The chemical problem on this face of cyanobacterial ClpS, the adapter protein of the ATP-dependent Clp protease, is how to cover a greasy helical surface while accommodating the polar groups around it. Methionines and valines offer nonpolar contact, but beside them lie glutamates, a histidine and a glutamine, which are costly to bury without partners. The binder is a nanobody. All structures and binding changes here come from a computational model, and none has been observed experimentally.

Target: MSTQVINKPDTKSNTKRRHDPGYKVLLHNDSYNTMEYVVQVLMETVSLSEPQAVSVMMETHQTGVGLVTTCALEHAEFYCESLKSRGLTSTIEPAE

Starting nanobody: EVQLVESGGGLVQAGGSLRLSCVASGITIRNHGMAWYRQPPGNERDWVATIYRELTFYADSVKGRFTVSRDNAKNTLYLQMNSLEPEDTATYYCWDANNKIWGQGTLVTVSS

This is the structural model for those sequences.
Amino acid sequence: MSTQVINKPDTKSNTKRRHDPGYKVLLHNDSYNTMEYVVQVLMETVSLSEPQAVSVMMETHQTGVGLVTTCALEHAEFYCESLKSRGLTSTIEPAE
Amino acid sequence: EVQLVESGGGLVQAGGSLRLSCVASGITIRNHGMAWYRQPPGNERDWVATIYRELTFYADSVKGRFTVSRDNAKNTLYLQMNSLEPEDTATYYCWDANNKIWGQGTLVTVSS
């Protein structure tokens, strides 16, 4: 089962001693979801405070893309999938 | 020059009301995300309220007592503060999220 061994994402997040800049979780504008729903989902799924969620919503609406948070890869993937499961459009990219 | 200037602060008794104004110059705030923040003495700056388009958002501590609004013709943001409590004592700041600029603040003191 050699191909399964190369899938060890858990070791990247915990054991490194060097600086890890992490991954950006991005929210993309859409015309389907209300602004209030976007704020609600951000608070519920990413645990943003209300002013943080409102700020991300405004940035996304005005510029087309908003920075939700920056975190380790495993958490970024989880947040991105959670946002998508709630009907939002999300991607991740390296912080650097 | 781009500038936000707050006014309307002062000393008020608990239970009283004040209306703060934030006049913008050098920019038009019509479609901007605009917010009020406050800094109690010796504390960090706390979010109070945000207005964006037709939407308003409030911190739990001020819901039902404070109302944010804007007058596009006067290029002015307002904060109506009712049922004031001593804990509302702070310097109040206007914030334009689009330009990322602060006003200089106006002091509100609520005496018991």

Numbering is sequential along each chain, with no antibody scheme applied. The nanobody initially engages mostly through CDR2: its Thr50, Tyr52, Leu55 and Phe57 cover the target's Met35, Val39, Val54, Met57 and Met58. Framework Trp47 rests on target Glu50 and Pro51, and CDR3 Asn98 hydrogen-bonds to target Gln62. Every mutation is in the nanobody, and each mutant is compared with the parent sequence, meaning the best design up to that point.

## Mutant 1: G33D/F57G

G33D/F57G is computed to be strongly unfavorable. In the parent, CDR2 Phe57 lies against target Val39, Val54 and Met57, while CDR1 Gly33 grazes target Met58 and Gln62. The mutant cannot be placed reliably. Removing the ring and putting a charge near a methionine could each be responsible.

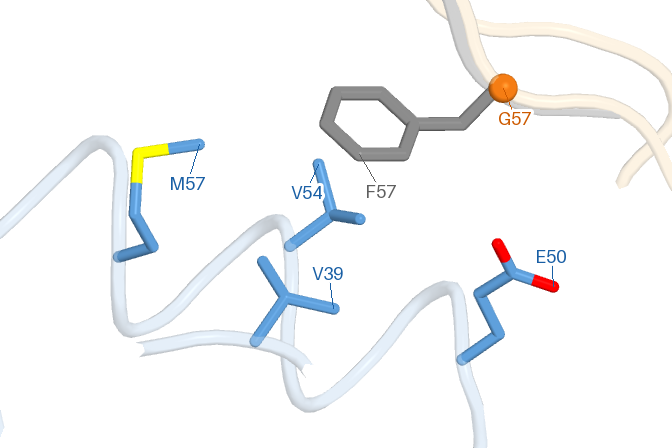
F57G laid onto the parent pose near target Val39, Glu50, Val54 and Met57, with the old side chain gray, the new one orange and target residues blue. These views use one predicted model apiece and draw its polar contacts as dashes; the description keeps to bonds found in a majority of the models.

## Mutant 2: Y52I/R53T

Predicted affinity is far lower with Y52I/R53T. Binder Tyr52 spans target Met35, Met57, Met58, His61 and Gln62 and hydrogen-bonds to His61, which binder Arg53 also touches. The mutant's pose is uncertain. Isoleucine has neither the reach nor the hydroxyl of tyrosine, a plausible cost.

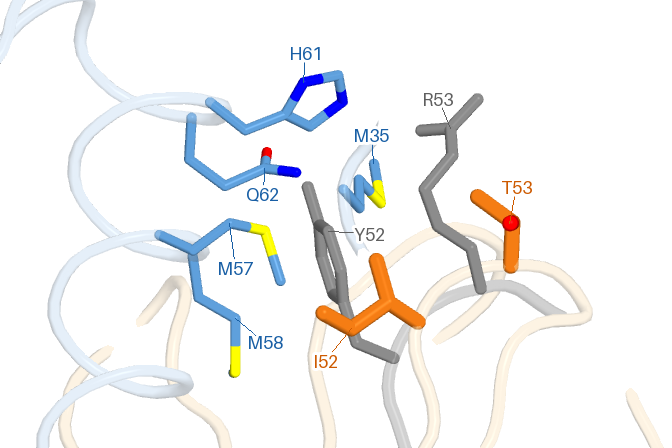
Y52I/R53T with target Met35, Met57, Met58, His61 and Gln62.

## Mutant 3: T50E/L55H

T50E/L55H is predicted to be very harmful. Binder Thr50 normally sits against target Val54 and Met58, and binder Leu55 against target Met35 and Glu36. No dependable complex emerges, though I suspect a carboxylate is poorly suited to the nonpolar neighbors of the threonine.

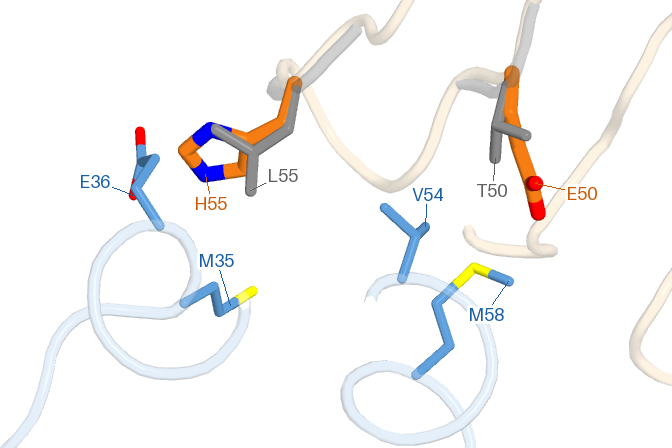
T50E/L55H overlaid on the parent pose, with target Met35, Glu36, Val54 and Met58.

## Mutant 4: L55A/N98D

With L55A/N98D, predicted affinity drops sharply. Alanine shortens the side chain facing target Met35 and Glu36, and aspartate removes the donor group from the binder amide that hydrogen-bonds to target Gln62. The model settles on no clear arrangement, and either loss might matter.

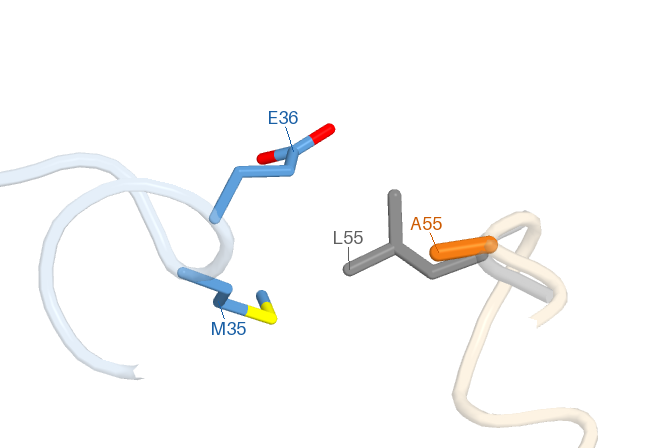
L55A overlaid on the parent pose beside target Met35 and Glu36.

## Mutant 5: T50L/Y52S/R53S

T50L/Y52S/R53S is also computed to be highly unfavorable. It adds bulk next to target Val54 and Met58 while shrinking both binder side chains that meet target His61. No trustworthy pose results. Serine keeps a hydroxyl at binder position 52, but probably holds it too near the backbone to replace tyrosine's.

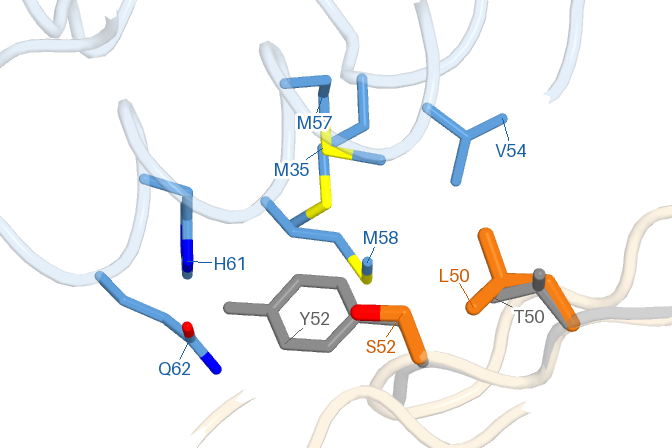
Y52S and T50L on the parent pose, among target Met35, Val54, Met57, Met58, His61 and Gln62.

## Mutant 6: N31D/R53V

Predicted affinity is higher with N31D/R53V. CDR1 Asn31 only brushes target Gln62, whereas Asp31 makes a backbone hydrogen bond to it. Binder Val53 gives up the arginine's contact with target His61 and finds no steady replacement, so that contact appears dispensable. The new bond may help, but the two mutations cannot be separated. Both enter the parent sequence.

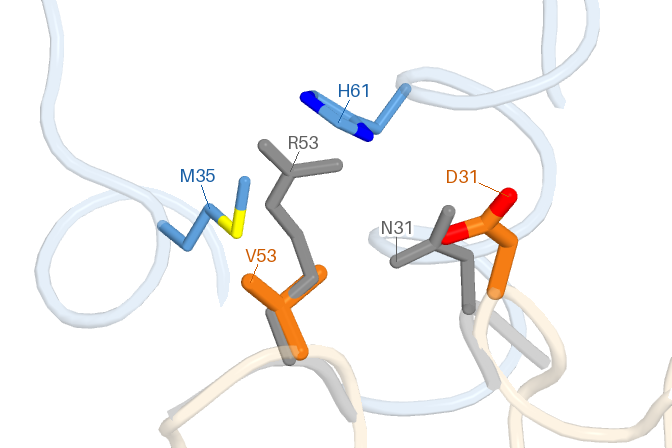
N31D/R53V with target Met35 and His61.

## Mutant 7: D31N/L55R/N98T

D31N/L55R/N98T is predicted to do substantial harm. Binder Arg55 forms a salt bridge with target Glu36 but lacks the leucine's contact with target Met35. Restoring binder Asn31 loses the backbone bond to target Gln62, while Thr98 keeps its own bond to that residue. Exposed salt bridges often gain little over hydration, and this one seemingly cannot offset the other changes.

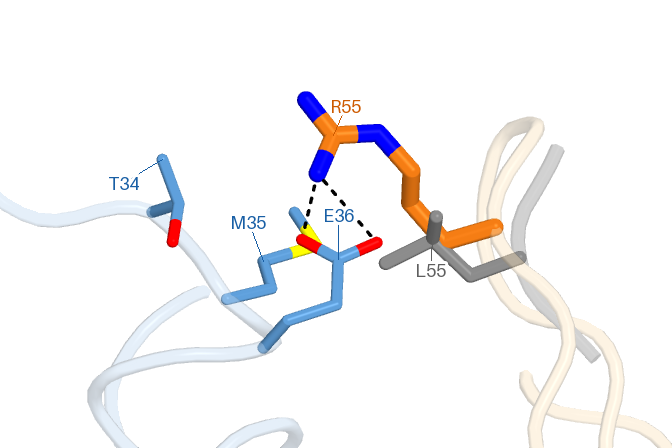
L55R near target Thr34, Met35 and Glu36.

## Mutant 8: T50D/Y52R/L55A

T50D/Y52R/L55A gives a much lower predicted affinity. Two charges replace binder residues that cover target Val54, Met57 and Met58, and the leucine against target Met35 is trimmed. The binding geometry is unresolved, perhaps because these nonpolar partners cannot repay the cost of stripping water from charges.

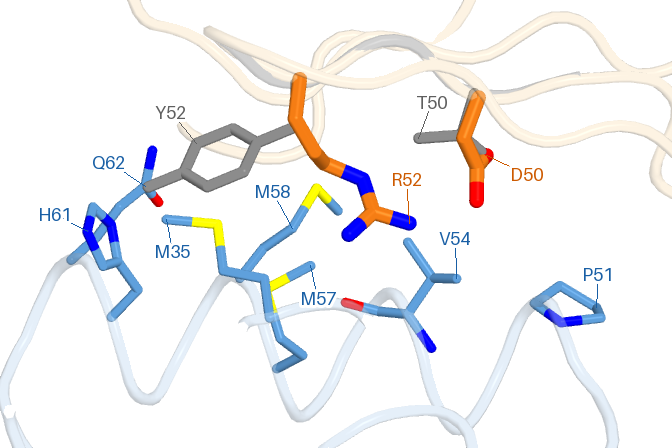
Y52R and T50D on the parent pose, with target Met35, Val54, Met57, Met58 and His61.

## Mutant 9: G33P/F57L/Y58F

The combination G33P/F57L/Y58F is computed to be markedly unfavorable, and its placement is unreliable. Leucine may cover target Val39, Val54 and Met57 less fully than the ring does, and proline restricts the CDR1 backbone. Binder Tyr58, which only skims target Glu50, loses just its hydroxyl.

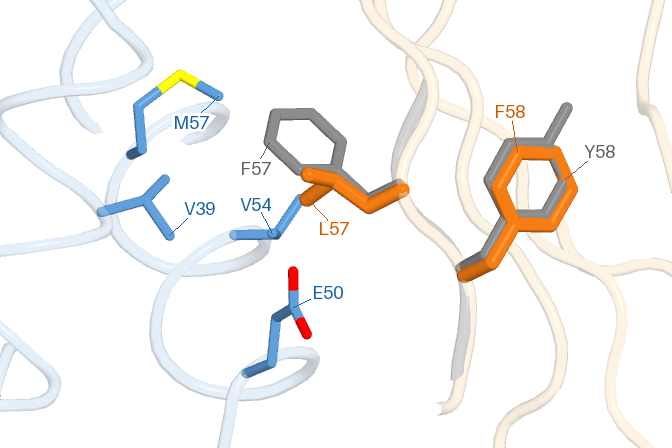
F57L and Y58F on the parent pose near target Val39, Glu50, Val54 and Met57.

## Mutant 10: T50Y/Y58F

Predicted affinity falls steeply for T50Y/Y58F. The model offers no credible complex. Since binder position 58 has so little contact, the likelier problem is fitting a tyrosine where the small binder Thr50 already meets target Val54 and Met58.

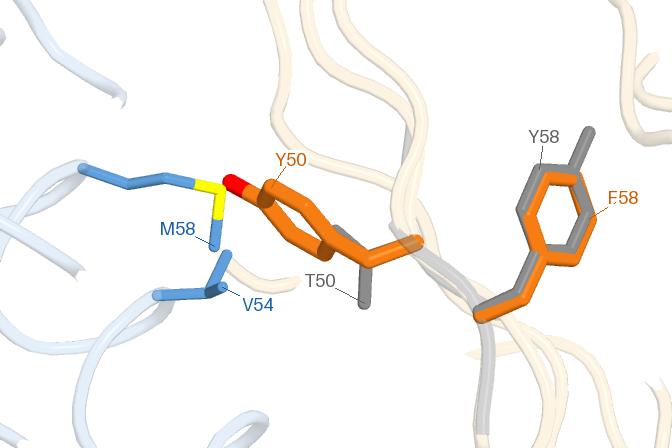
T50Y and Y58F overlaid on the parent pose, with target Val54 and Met58.

## Mutant 11: H32N/L55F

H32N/L55F is predicted to be severely harmful. Binder Phe55 touches target Met35 and Glu36 just as leucine does, and CDR1 Asn32 is as marginal to target Gln62 as the histidine it replaces. The contacts do not explain this result.

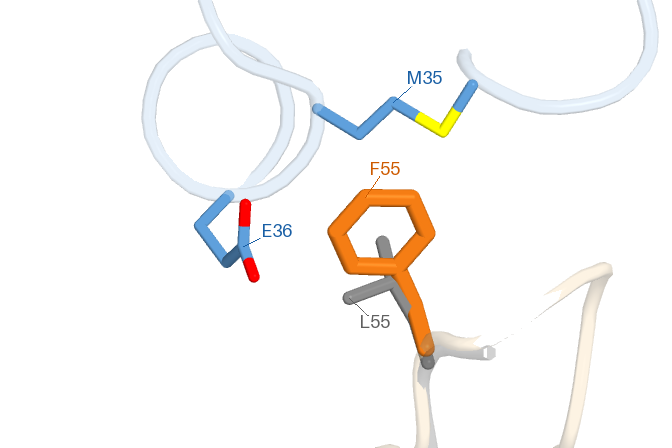
L55F beside target Met35 and Glu36.

## Mutant 12: L55F/F57Y

For L55F/F57Y, predicted affinity is again far lower, this time with an uncertain pose. Binder Tyr57 could bring an unpaired hydroxyl toward target Val39, Val54 and Met57. However, L55F also appears in the previous mutant, so the hydroxyl cannot be singled out.

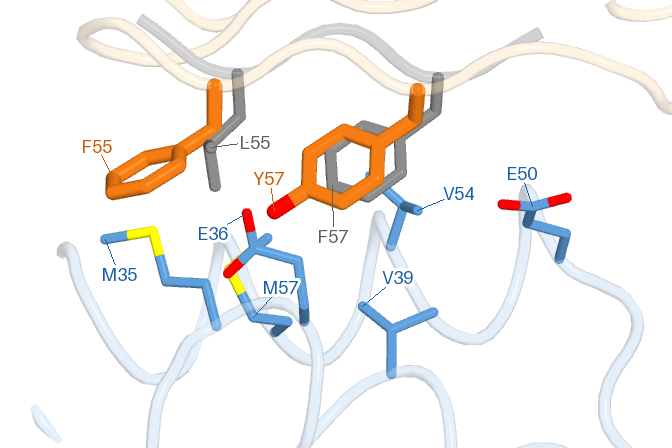
F57Y and L55F with target Met35, Glu36, Val39, Glu50, Val54 and Met57.

## Mutant 13: Y52L/F57L/N99S

Y52L/F57L/N99S is computed to be very unfavorable. CDR3 Asn99 has no lasting target contact, but the other mutations remove both rings flanking target Met57, along with the hydrogen bond to target His61. No reliable docking is found, which suggests that hydrophobicity alone is not enough here.

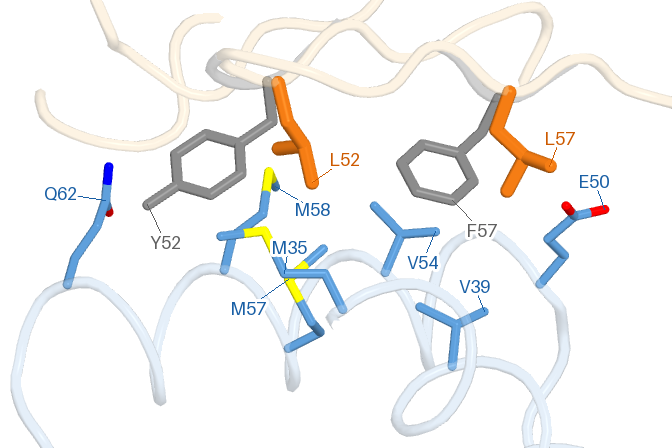
Y52L and F57L on the parent pose, around target Met35, Val39, Val54, Met57 and Met58.

## Mutant 14: T50F/Y52P

A large fall in predicted affinity follows T50F/Y52P. The complex is poorly defined. Phenylalanine may crowd target Val54 and Met58, while proline constrains CDR2 and cannot reproduce the tyrosine's reach to target His61. Moving the aromatic ring two positions along is apparently no substitute.

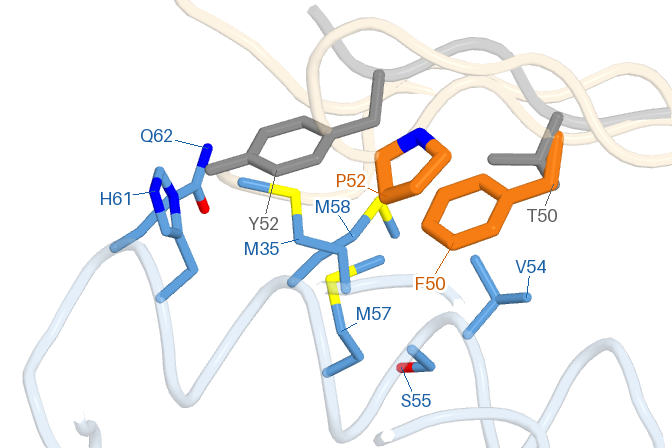
Y52P and T50F on the parent pose, with target Met35, Val54, Met57, Met58 and His61.

## Mutant 15: D31S/Y52L/F57R

D31S/Y52L/F57R is predicted to be highly harmful. It changes the CDR1 residue bonded to target Gln62 and again removes both central rings, now putting a charge where binder Phe57 meets target Val39, Val54 and Met57. Without a well-defined pose, the lost aromatic surface is only a likely explanation.

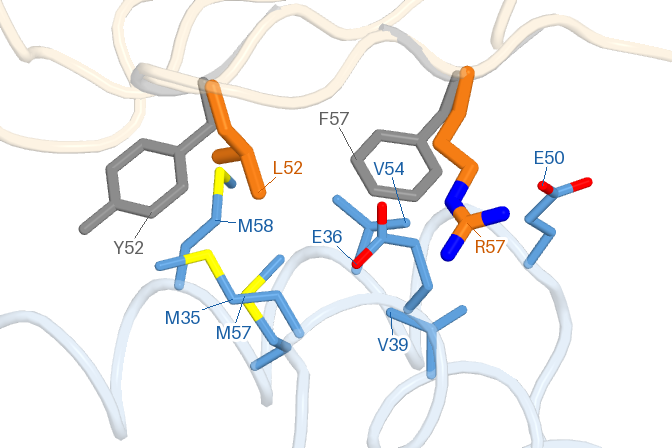
Y52L and F57R on the parent pose near target Met35, Val39, Val54, Met57 and Met58.

## Mutant 16: G33L/Y52R/N98I

Predicted affinity is much lower for G33L/Y52R/N98I. The nanobody adopts a different pose: its Arg52 lies against target Tyr32 and hydrogen-bonds to that residue's backbone, and its Leu33 meets target Arg86. Binder Ile98 has no consistent partner. Losing the original bonds to target His61 and Gln62 may be what lets it move.

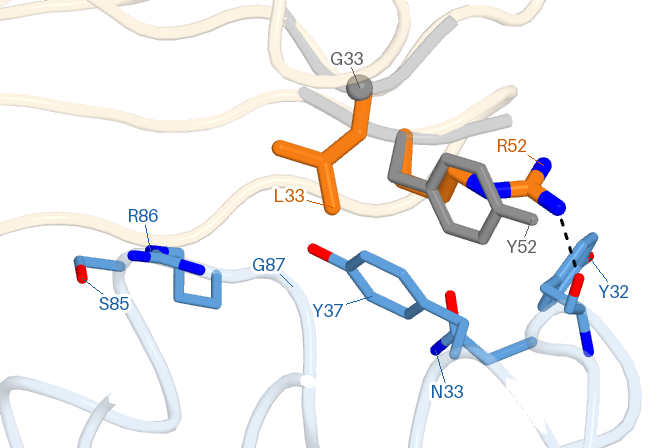
Y52R and G33L with the parent laid onto the mutant's pose, near target Tyr32, Asn33, Tyr37 and Arg86.

## Mutant 17: V53M/L55N/Y58F

V53M/L55N/Y58F is computed to be favorable. Binder Met53 reaches target His61, which valine does not, and Asn55 keeps contact with target Met35 while releasing Glu36. Binder Phe58 remains marginal to target Glu50, and Asp31 loses its backbone bond to target Gln62.

Methionine's flexible, uncharged chain may suit the histidine ring, and a small amide may suit the polar rim, but no mutation is isolated. Y58F is evidently tolerable in this combination, which points toward its companions in mutants 9 and 10. All three mutations join the parent sequence.

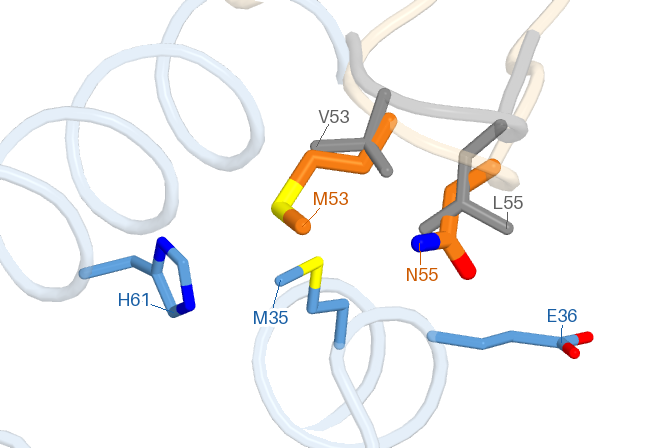
L55N and V53M with target Met35, Glu36 and His61.

## Mutant 18: G33H/F58Y

G33H/F58Y lowers predicted affinity greatly and yields no convincing pose. Binder Tyr58 is compatible with the earlier parents, so suspicion falls on histidine, which may not fit where binder Gly33 approaches target Met58 and Gln62.

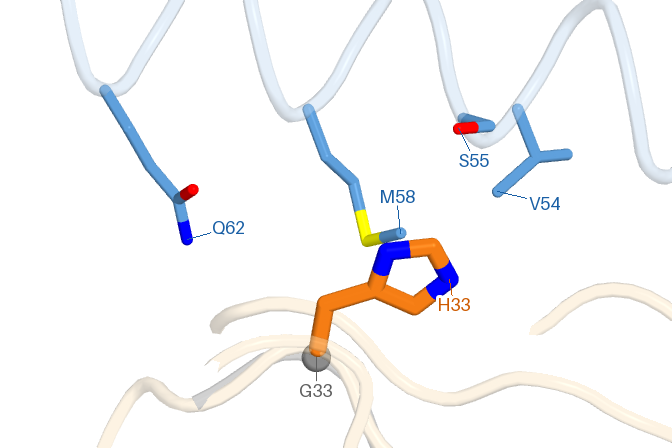
G33H on the parent pose near target Val54, Ser55, Met58 and Gln62.

## What the target wants

The best design is mutant 17, carrying N31D/R53M/L55N/Y58F relative to the start. Its predicted affinity is far higher than the starting nanobody's, and its interface is modelled with confidence.

Final nanobody: EVQLVESGGGLVQAGGSLRLSCVASGITIRDHGMAWYRQPPGNERDWVATIYMENTFFADSVKGRFTVSRDNAKNTLYLQMNSLEPEDTATYYCWDANNKIWGQGTLVTVSS

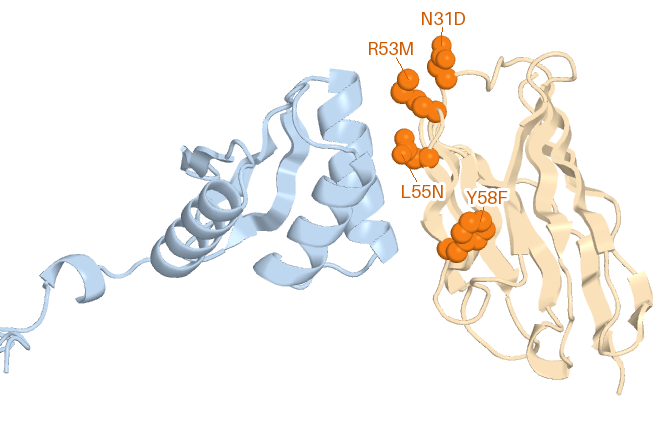
The whole final complex, with the target pale blue, the nanobody pale orange and side chains that differ from the start as orange spheres.

The predictions favor keeping the binder's aromatic core: Tyr52 across the target methionines with its hydrogen bond to target His61, and Phe57 on target Val39, Val54 and Met57. They favor a small, uncharged Thr50 against target Val54 and Met58, glycine at binder position 33, and an Asn98 amide for target Gln62. Every mutant altering these positions fares much worse, although each carries several mutations. Binder Trp47 on target Glu50 and Pro51 is untested, as is binder Asp60, whose charge remains close to the like charge of that glutamate.

The room for change is at the rim. There the predictions favor, in combination, binder Met53 against target His61, a compact Asn55 touching target Met35, and Asp31 and Phe58, whose roles the final contacts leave unclear. They argue against charges on the nonpolar patch, bulk at binder positions 33 and 50, replacing the central rings with aliphatic side chains, and counting on a salt bridge to target Glu36 to make up for contacts lost elsewhere.